Biochemist: The target is a carrier domain-containing protein, possibly just one domain of it: MNASDARAAVLAAIDEVAPDVDTGTIDTGSRLRQDLELDSLDFLRLLEILTESTGVDTREDDYPGLVTVQQLIDHVAARG

The starting binder is a nanobody, numbered sequentially along its chain: EVQLVESGGGLVQPGGSLTLSCAASGSISNFLLTAWYRQAPGKKRELVAGIFRSGWIDYMDSVKGRFTISRDNAKNSVYLQMNSLRAEDTAVYYCAAGDSSSKSPLPIYWGQGTLVTVSS

Predicted starting complex, target first:
């Protein structure tokens, strides 16, 4: 899918997992764990939501490379 | 349905050590994540350490170098070795697991908790 659609899907998923995060002003260089404070269970829930919304299946080998919001967007765009 | 039972909590002096154990009623080899969370009175629950099925390990910054998470798939158990304990480590510690099953939302199992008190 294109980058704009992937971005919208990722921001909507973050808003669902962590409604206290302001996705309207988010810097996509933000780190999911350190900057958005999404813990390991939040991360798994985030991936589940994206699979439901985009059909993208994320392999466990991909997890270490999904550090920032932008990396997650790129991951979804490349596979969706 | 998987049940998780924590044990090993207790009263310990600052600088001391404890080992927490989490026994699962079924196989843990297929869980995407097994983890220890803790909650002190008046604070929100926080991740202490998690171990992904791949072996990737996530620690909160304040416990790095002091705590070690491990798992034994043959015993269906997850462990937290806690060394150099501090008063701020006082909390109820919970075992948690994220199941890889096809159910949606992702099934998350929690134990009942074991109390760790670090007091001089």
């Amino acid at each position: 899918m294109n980058a704009s659609d992937a971005r919208a899907a990722v921001l909507a998923a973050i808003d669902e997992v962590a409604p206290d995060v302001d996705t309207g002003t988010i810097d996509t260089g933000s780190r999911l764990r350190q900057d958005l404070e999404l813990d390991s269970l939040d991360f798994l829930r985030l991936l589940e939501i994206l699979t439901e919304s985009t059909g993208v299946d994320t392999r466990e080998d991909d997890y270490p490379g999904l550090v920032t919001v932008q990396q997650l967007i790129d991951h979804v765009a490349a596979r969706g | 349905e998987v049940q998780l039972v924590e044990s090993g909590g207790g009263l310990v002096q600052p600088g001391g050590s404890l080992t927490l154990s989490c026994a699962a009623s079924g196989s843990i080899s297929n869980f995407l994540l097994t983890a220890w969370y803790r909650q002190a009175p008046g604070k929100k629950r926080e991740l202490v350490a998690g171990i992904f099925r791949s072996g990737w390990i996530d620690y909160m910054d304040s416990v790095k170098g002091r705590f070690t998470i491990s798992r034994d798939n043959a015993k269906n158990s997850v462990y937290l070795q806690m060394n150099s304990l501090r008063a701020e480590d006082t909390a109820v510690y919970y075992c948690a697991a994220g199941d890889s099953s096809s159910k949606s939302p992702l099934p998350i199992y929690w134990g009942q908790g074991t109390l760790v008190t670090v007091s001089s």

Where does it sit?

Structural biologist: On a mostly helical patch, where the target's L41 and L44 form a hydrophobic centre bordered by R33, D39, S40, E48, E60 and Y63. All the structures and binding outcomes here are computed, not measured.

Biochemist: Call the best design so far the parent sequence. Does L106→H improve on its binding?

Structural biologist: No, predicted binding declines sharply. In CDR3, L106 rests against target L44 and makes a backbone hydrogen bond to target E48. Histidine gives no reliable pose, perhaps because a polar ring is a poor neighbour for leucine.

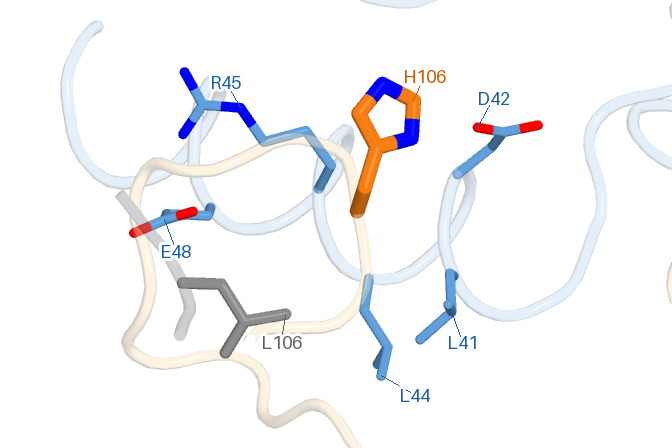
L106→H overlaid on the parent pose near target L44 and E48, with the old side chain gray, the new one orange and target residues blue. The close-ups each come from a single predicted structure, whose polar contacts are dashed; only those that persist from model to model count as bonds in the text.

Biochemist: What is the expected effect of R53→H/D58→T?

Structural biologist: It is expected to diminish binding greatly. These CDR2 residues form salt bridges, R53 with target E60 and D58 with target R33, and D58 also hydrogen-bonds to target S40. No convincing complex emerges, plausibly because both replacements are largely uncharged.

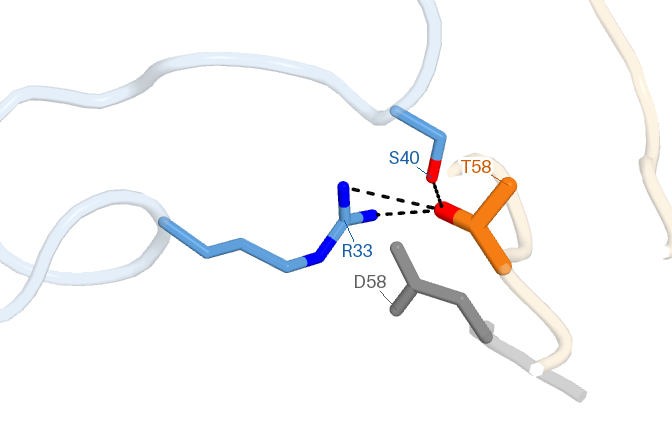
D58→T beside target R33 and S40.

Biochemist: Would L33→N/R53→N be a stronger or weaker candidate?

Structural biologist: Much weaker, the prediction suggests. Binder L33, in CDR1, lies across target S40, L41 and L44. The variant has no settled placement, probably because asparagine supplies neither that hydrophobic cover nor the charge to pair with target E60.

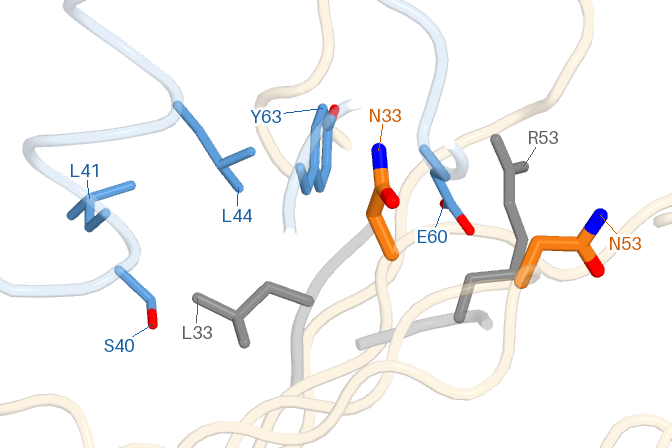
L33→N/R53→N with target S40, L41, L44 and E60.

Biochemist: How would a binder carrying P105→I/I108→Y fare?

Structural biologist: Likely worse than the parent sequence, by prediction. Binder P105 only grazes target R45 and E48, while I108 sits against target L41. Tyrosine may be too bulky there, but the pose is uncertain and either mutation could be responsible.

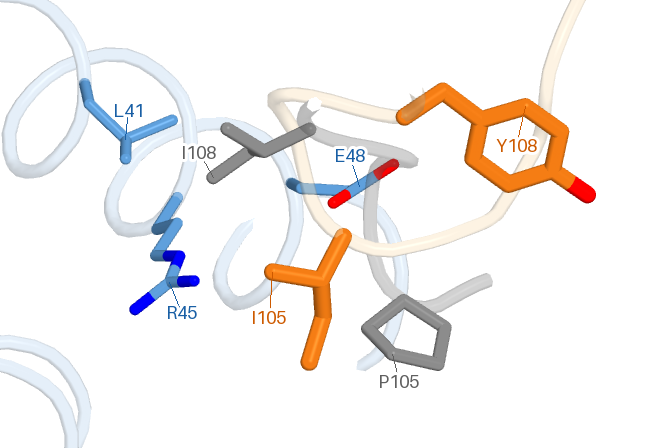
P105→I/I108→Y with target L41, R45 and E48.

Biochemist: Does S54→L/K103→G give the target a stronger partner?

Structural biologist: Yes, a stronger predicted partner, and it becomes the parent sequence. Binder S54 hardly reaches target E60, whereas leucine lies against E60 and D61. Binder D58 also nestles closer to target R33, and position 103 skims target E48 before and after. Even acidic side chains have carbon stems that leucine can cover, which may help, though neither mutation is tried alone.

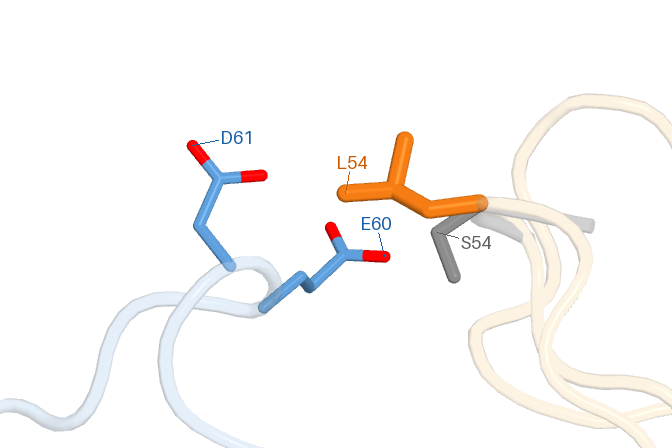
S54→L beside target E60 and D61.

Biochemist: Does D58→N/L106→I improve on that new parent?

Structural biologist: No, modelled binding declines. Binder N58 still touches target R33 but loses the salt bridge, along with the hydrogen bond to target S40. Binder I106 keeps its backbone bond to target E48 but leaves L44. A new backbone hydrogen bond from binder Y59 to target R33 apparently cannot compensate.

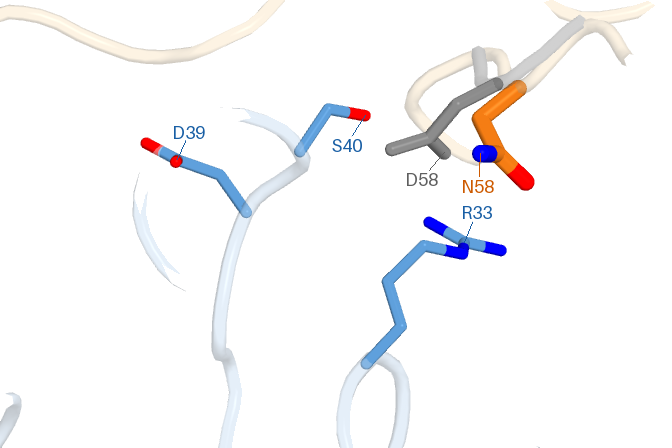
D58→N with target R33, D39 and S40.

Biochemist: What should R53→S/P105→G do to binding?

Structural biologist: It is expected to diminish it severely, with no dependable pose. Serine is short and neutral, so it cannot reproduce binder R53's salt bridge to target E60. Binder P105 makes little contact, though glycine might loosen CDR3.

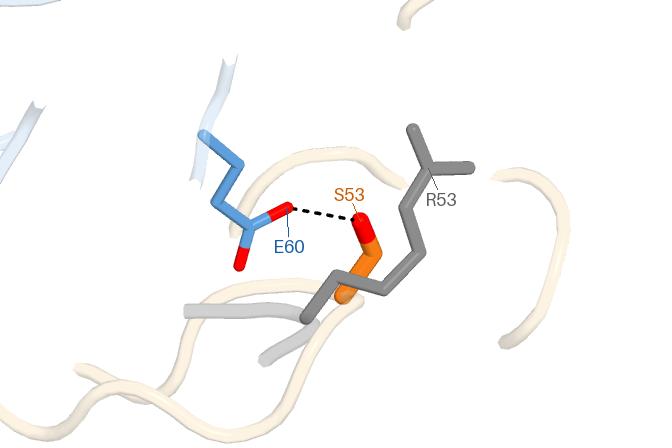
R53→S beside target E60.

Biochemist: Is G98→A a stronger or weaker candidate?

Structural biologist: Stronger, it seems from the model, so it is carried forward. Glycine at this CDR3 position has no consistent target contact. Alanine brushes target L41 and L44, and binder W56 gains contact with target Y63. The added methyl may fill a small gap or steady the loop.

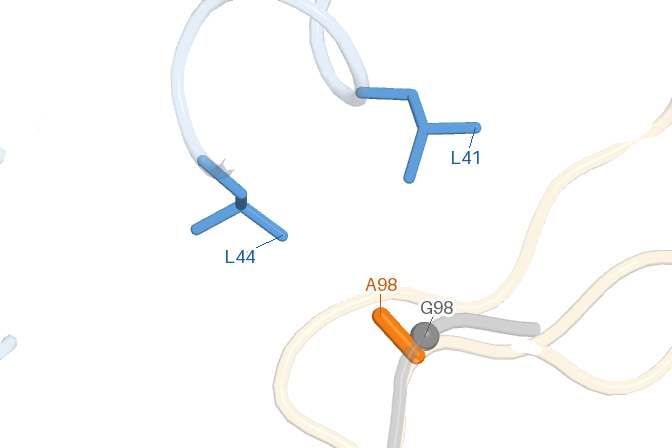
G98→A near target L41 and L44.

Biochemist: How would L33→H fare against the parent sequence?

Structural biologist: Likely far worse, as modelled. Histidine still meets target S40 and L44 but loses L41, and binder L32 slips off target E60. Binder R53 and L54 gain backbone hydrogen bonds to E60, yet hydrophobic cover at the centre appears to matter more.

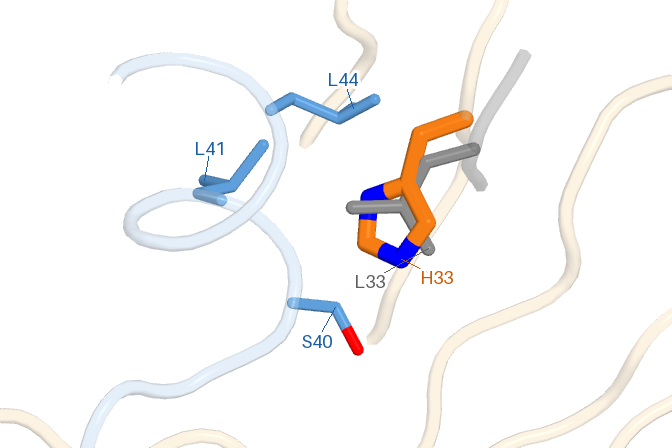
L33→H with target S40, L41 and L44.

Biochemist: Does W56→R make a stronger partner?

Structural biologist: No, a far weaker one is predicted. Binder W56, in CDR2, leans on target Y63 and P64. Arginine yields no trustworthy pose, so contacts cannot settle why; a long, charged side chain may be poorly accommodated here.

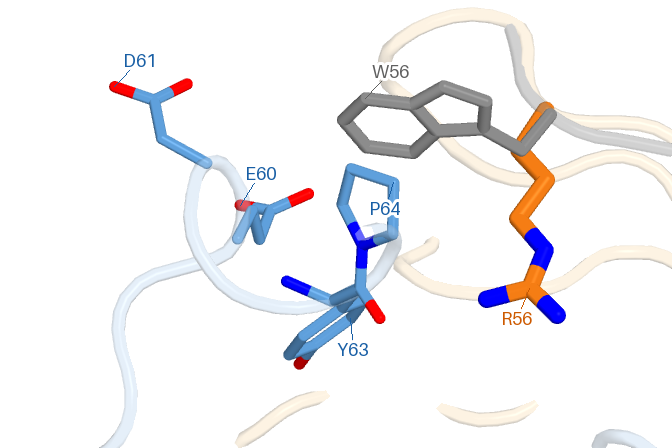
W56→R overlaid on the parent pose near target Y63 and P64.

Biochemist: Is binding improved by L54→W/P105→Y?

Structural biologist: No, computed binding falls steeply. Binder L54 fits against target E60 and D61, while P105 scarcely meets target E48. The variant finds no clear placement, suggesting that at least one large ring crowds the interface or distorts its loop.

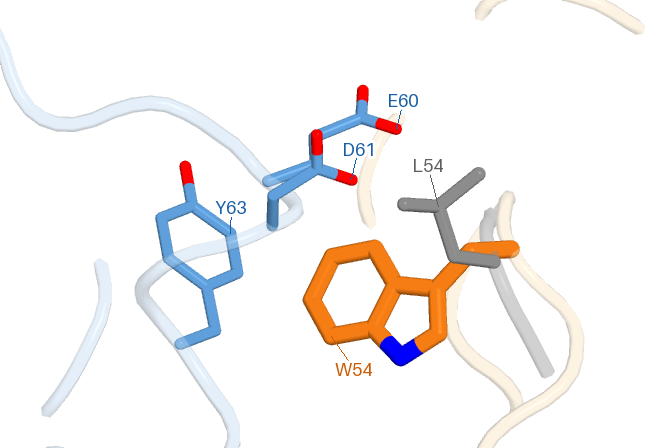
L54→W with target E60, D61 and Y63.

Biochemist: What effect is expected from I108→V?

Structural biologist: Essentially none is expected, so the parent sequence keeps I108. Valine contacts target L41 as isoleucine does, which suggests that a slightly smaller branched hydrophobe suffices.

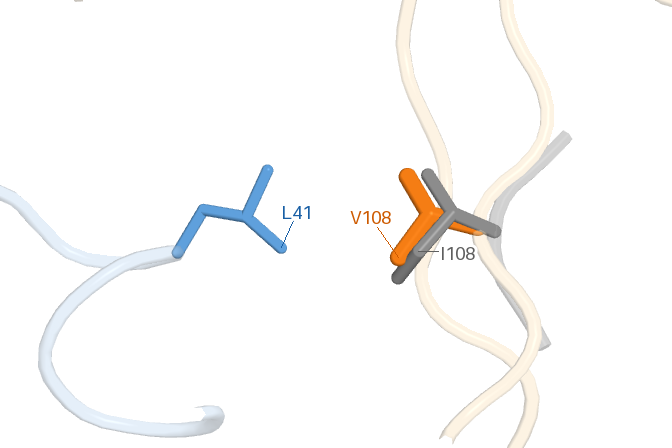
I108→V beside target L41.

Biochemist: Would L32→V/L33→I be stronger or weaker?

Structural biologist: Much weaker, going by the prediction. Both new residues touch target L44, but binder position 32 loses target E60, and position 33 loses target S40 and L41. Hydrophobicity alone seems insufficient: valine and isoleucine branch nearer the backbone than leucine, so they fill space differently.

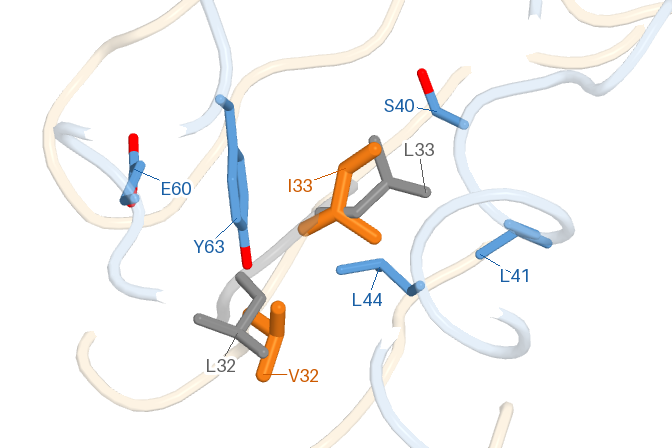
L32→V/L33→I with target S40, L41, L44 and E60.

Biochemist: Were the binder to carry W56→G/I57→L, how would it fare?

Structural biologist: Likely better, the model says, and this becomes the parent sequence. Glycine gives up the contacts with target Y63 and P64, binder position 57 has no stable contact either way, and binder S104 no longer rests against target E48. The contacts don't explain the gain; CDR2 may adopt a more comfortable shape. It does suggest that losing the tryptophan ring was not the whole problem in the arginine trial.

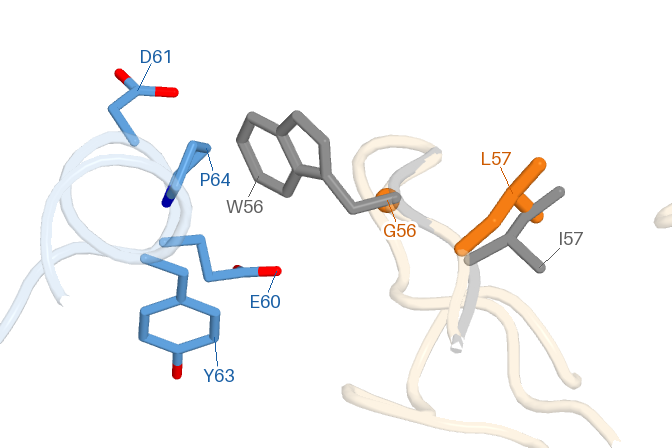
W56→G/I57→L near target E60, D61, Y63 and P64.

Biochemist: Does L32→T/L106→K give the target a stronger partner?

Structural biologist: No, a much weaker one in the prediction. Both binder leucines lie against target L44, and L32 also reaches target E60. No credible pose remains, plausibly because polar threonine and charged lysine suit the hydrophobic centre poorly.

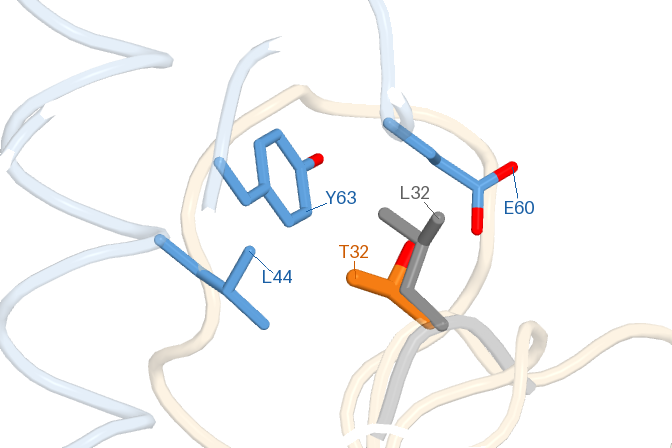
L32→T overlaid on the parent pose near target L44, E60 and Y63.

Biochemist: Does binding improve with L54→H/D58→K?

Structural biologist: No, predicted binding drops heavily, leaving no well-defined complex. Binder D58 pairs with target R33 and hydrogen-bonds to the side chain and backbone of target S40. Lysine would probably repel R33, while histidine may disturb binder position 54's fit against target E60 and D61.

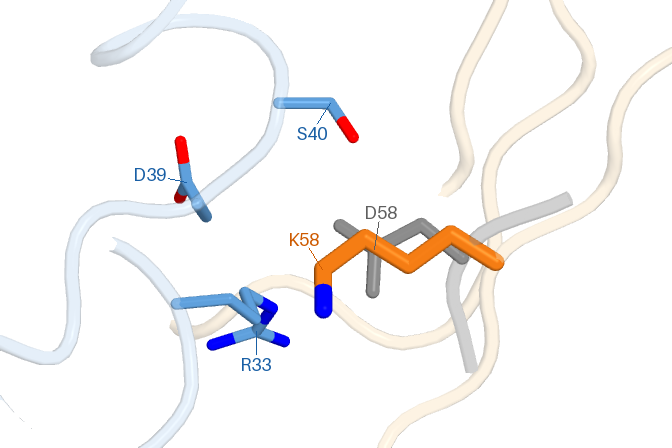
D58→K overlaid on the parent pose near target R33, D39 and S40.

Biochemist: What is the expected effect of L33→V?

Structural biologist: It is expected to diminish binding greatly. Valine keeps target L41 and L44 but misses S40. Binder L32 also leaves target L44 and E60, and binder R53 loses its salt bridge, although binder F52, L54 and G56 gain contacts with E60. The shorter side chain seems to shift the surrounding interface.

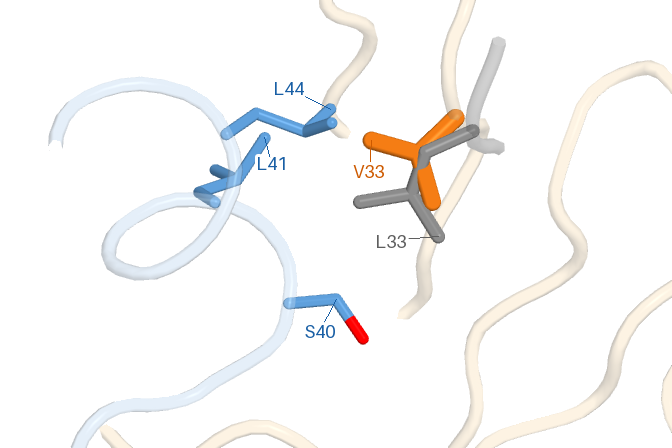
L33→V with target S40, L41 and L44.

Biochemist: Would F52→L/L54→I be a stronger or weaker candidate?

Structural biologist: Far weaker, it seems from the model. Binder F52 spans target S40, L44 and Y63, whereas leucine retains only L44. Binder I54 keeps target E60 but loses D61, and framework Y37 loses its close fit against target D39. Reduced coverage probably explains it, though the mutations' shares are unknown.

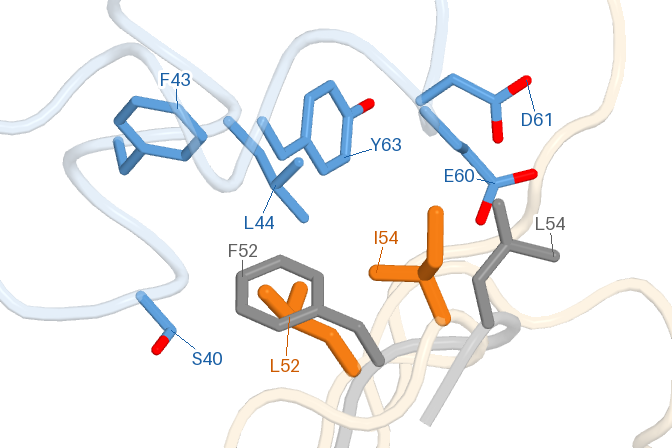
F52→L/L54→I with target S40, L44, E60, D61 and Y63.

Biochemist: Which design is best overall?

Structural biologist: The one carrying S54→L/W56→G/I57→L/G98→A/K103→G. It is predicted to bind far better than the start, with a confidently modelled interface. Its sequence is: EVQLVESGGGLVQPGGSLTLSCAASGSISNFLLTAWYRQAPGKKRELVAGIFRLGGLDYMDSVKGRFTISRDNAKNSVYLQMNSLRAEDTAVYYCAAADSSSGSPLPIYWGQGTLVTVSS

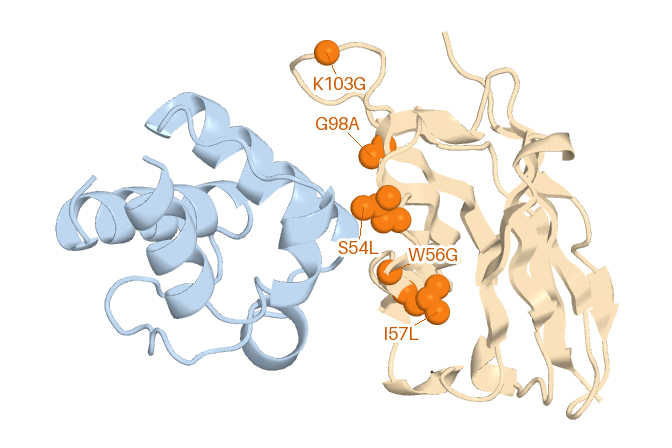
The whole final complex, with the target pale blue, the binder pale orange and side chains that differ from the start as orange spheres.

Biochemist: So what does this target want from a binder?

Structural biologist: The predictions favor closely fitted hydrophobic cover over target L41 and L44, supplied by binder L32, L33, F52, L106 and I108, with framework Y37 and W110. Leucine at 33 has the clearest support, while 108 also accepts valine. Around that centre, they favor binder R53 opposite target E60, binder D58 opposite target R33 and S40, and framework Y37 and L47 against target D39.

Alanine at binder position 98 is favored on its own; L54 with G103, and G56 with L57, are supported only as pairs. The predictions argue against polar or beta-branched replacements for the binder's central leucines, removing either salt bridge, arginine at 56, and bulky aromatics at 54 and 105 together.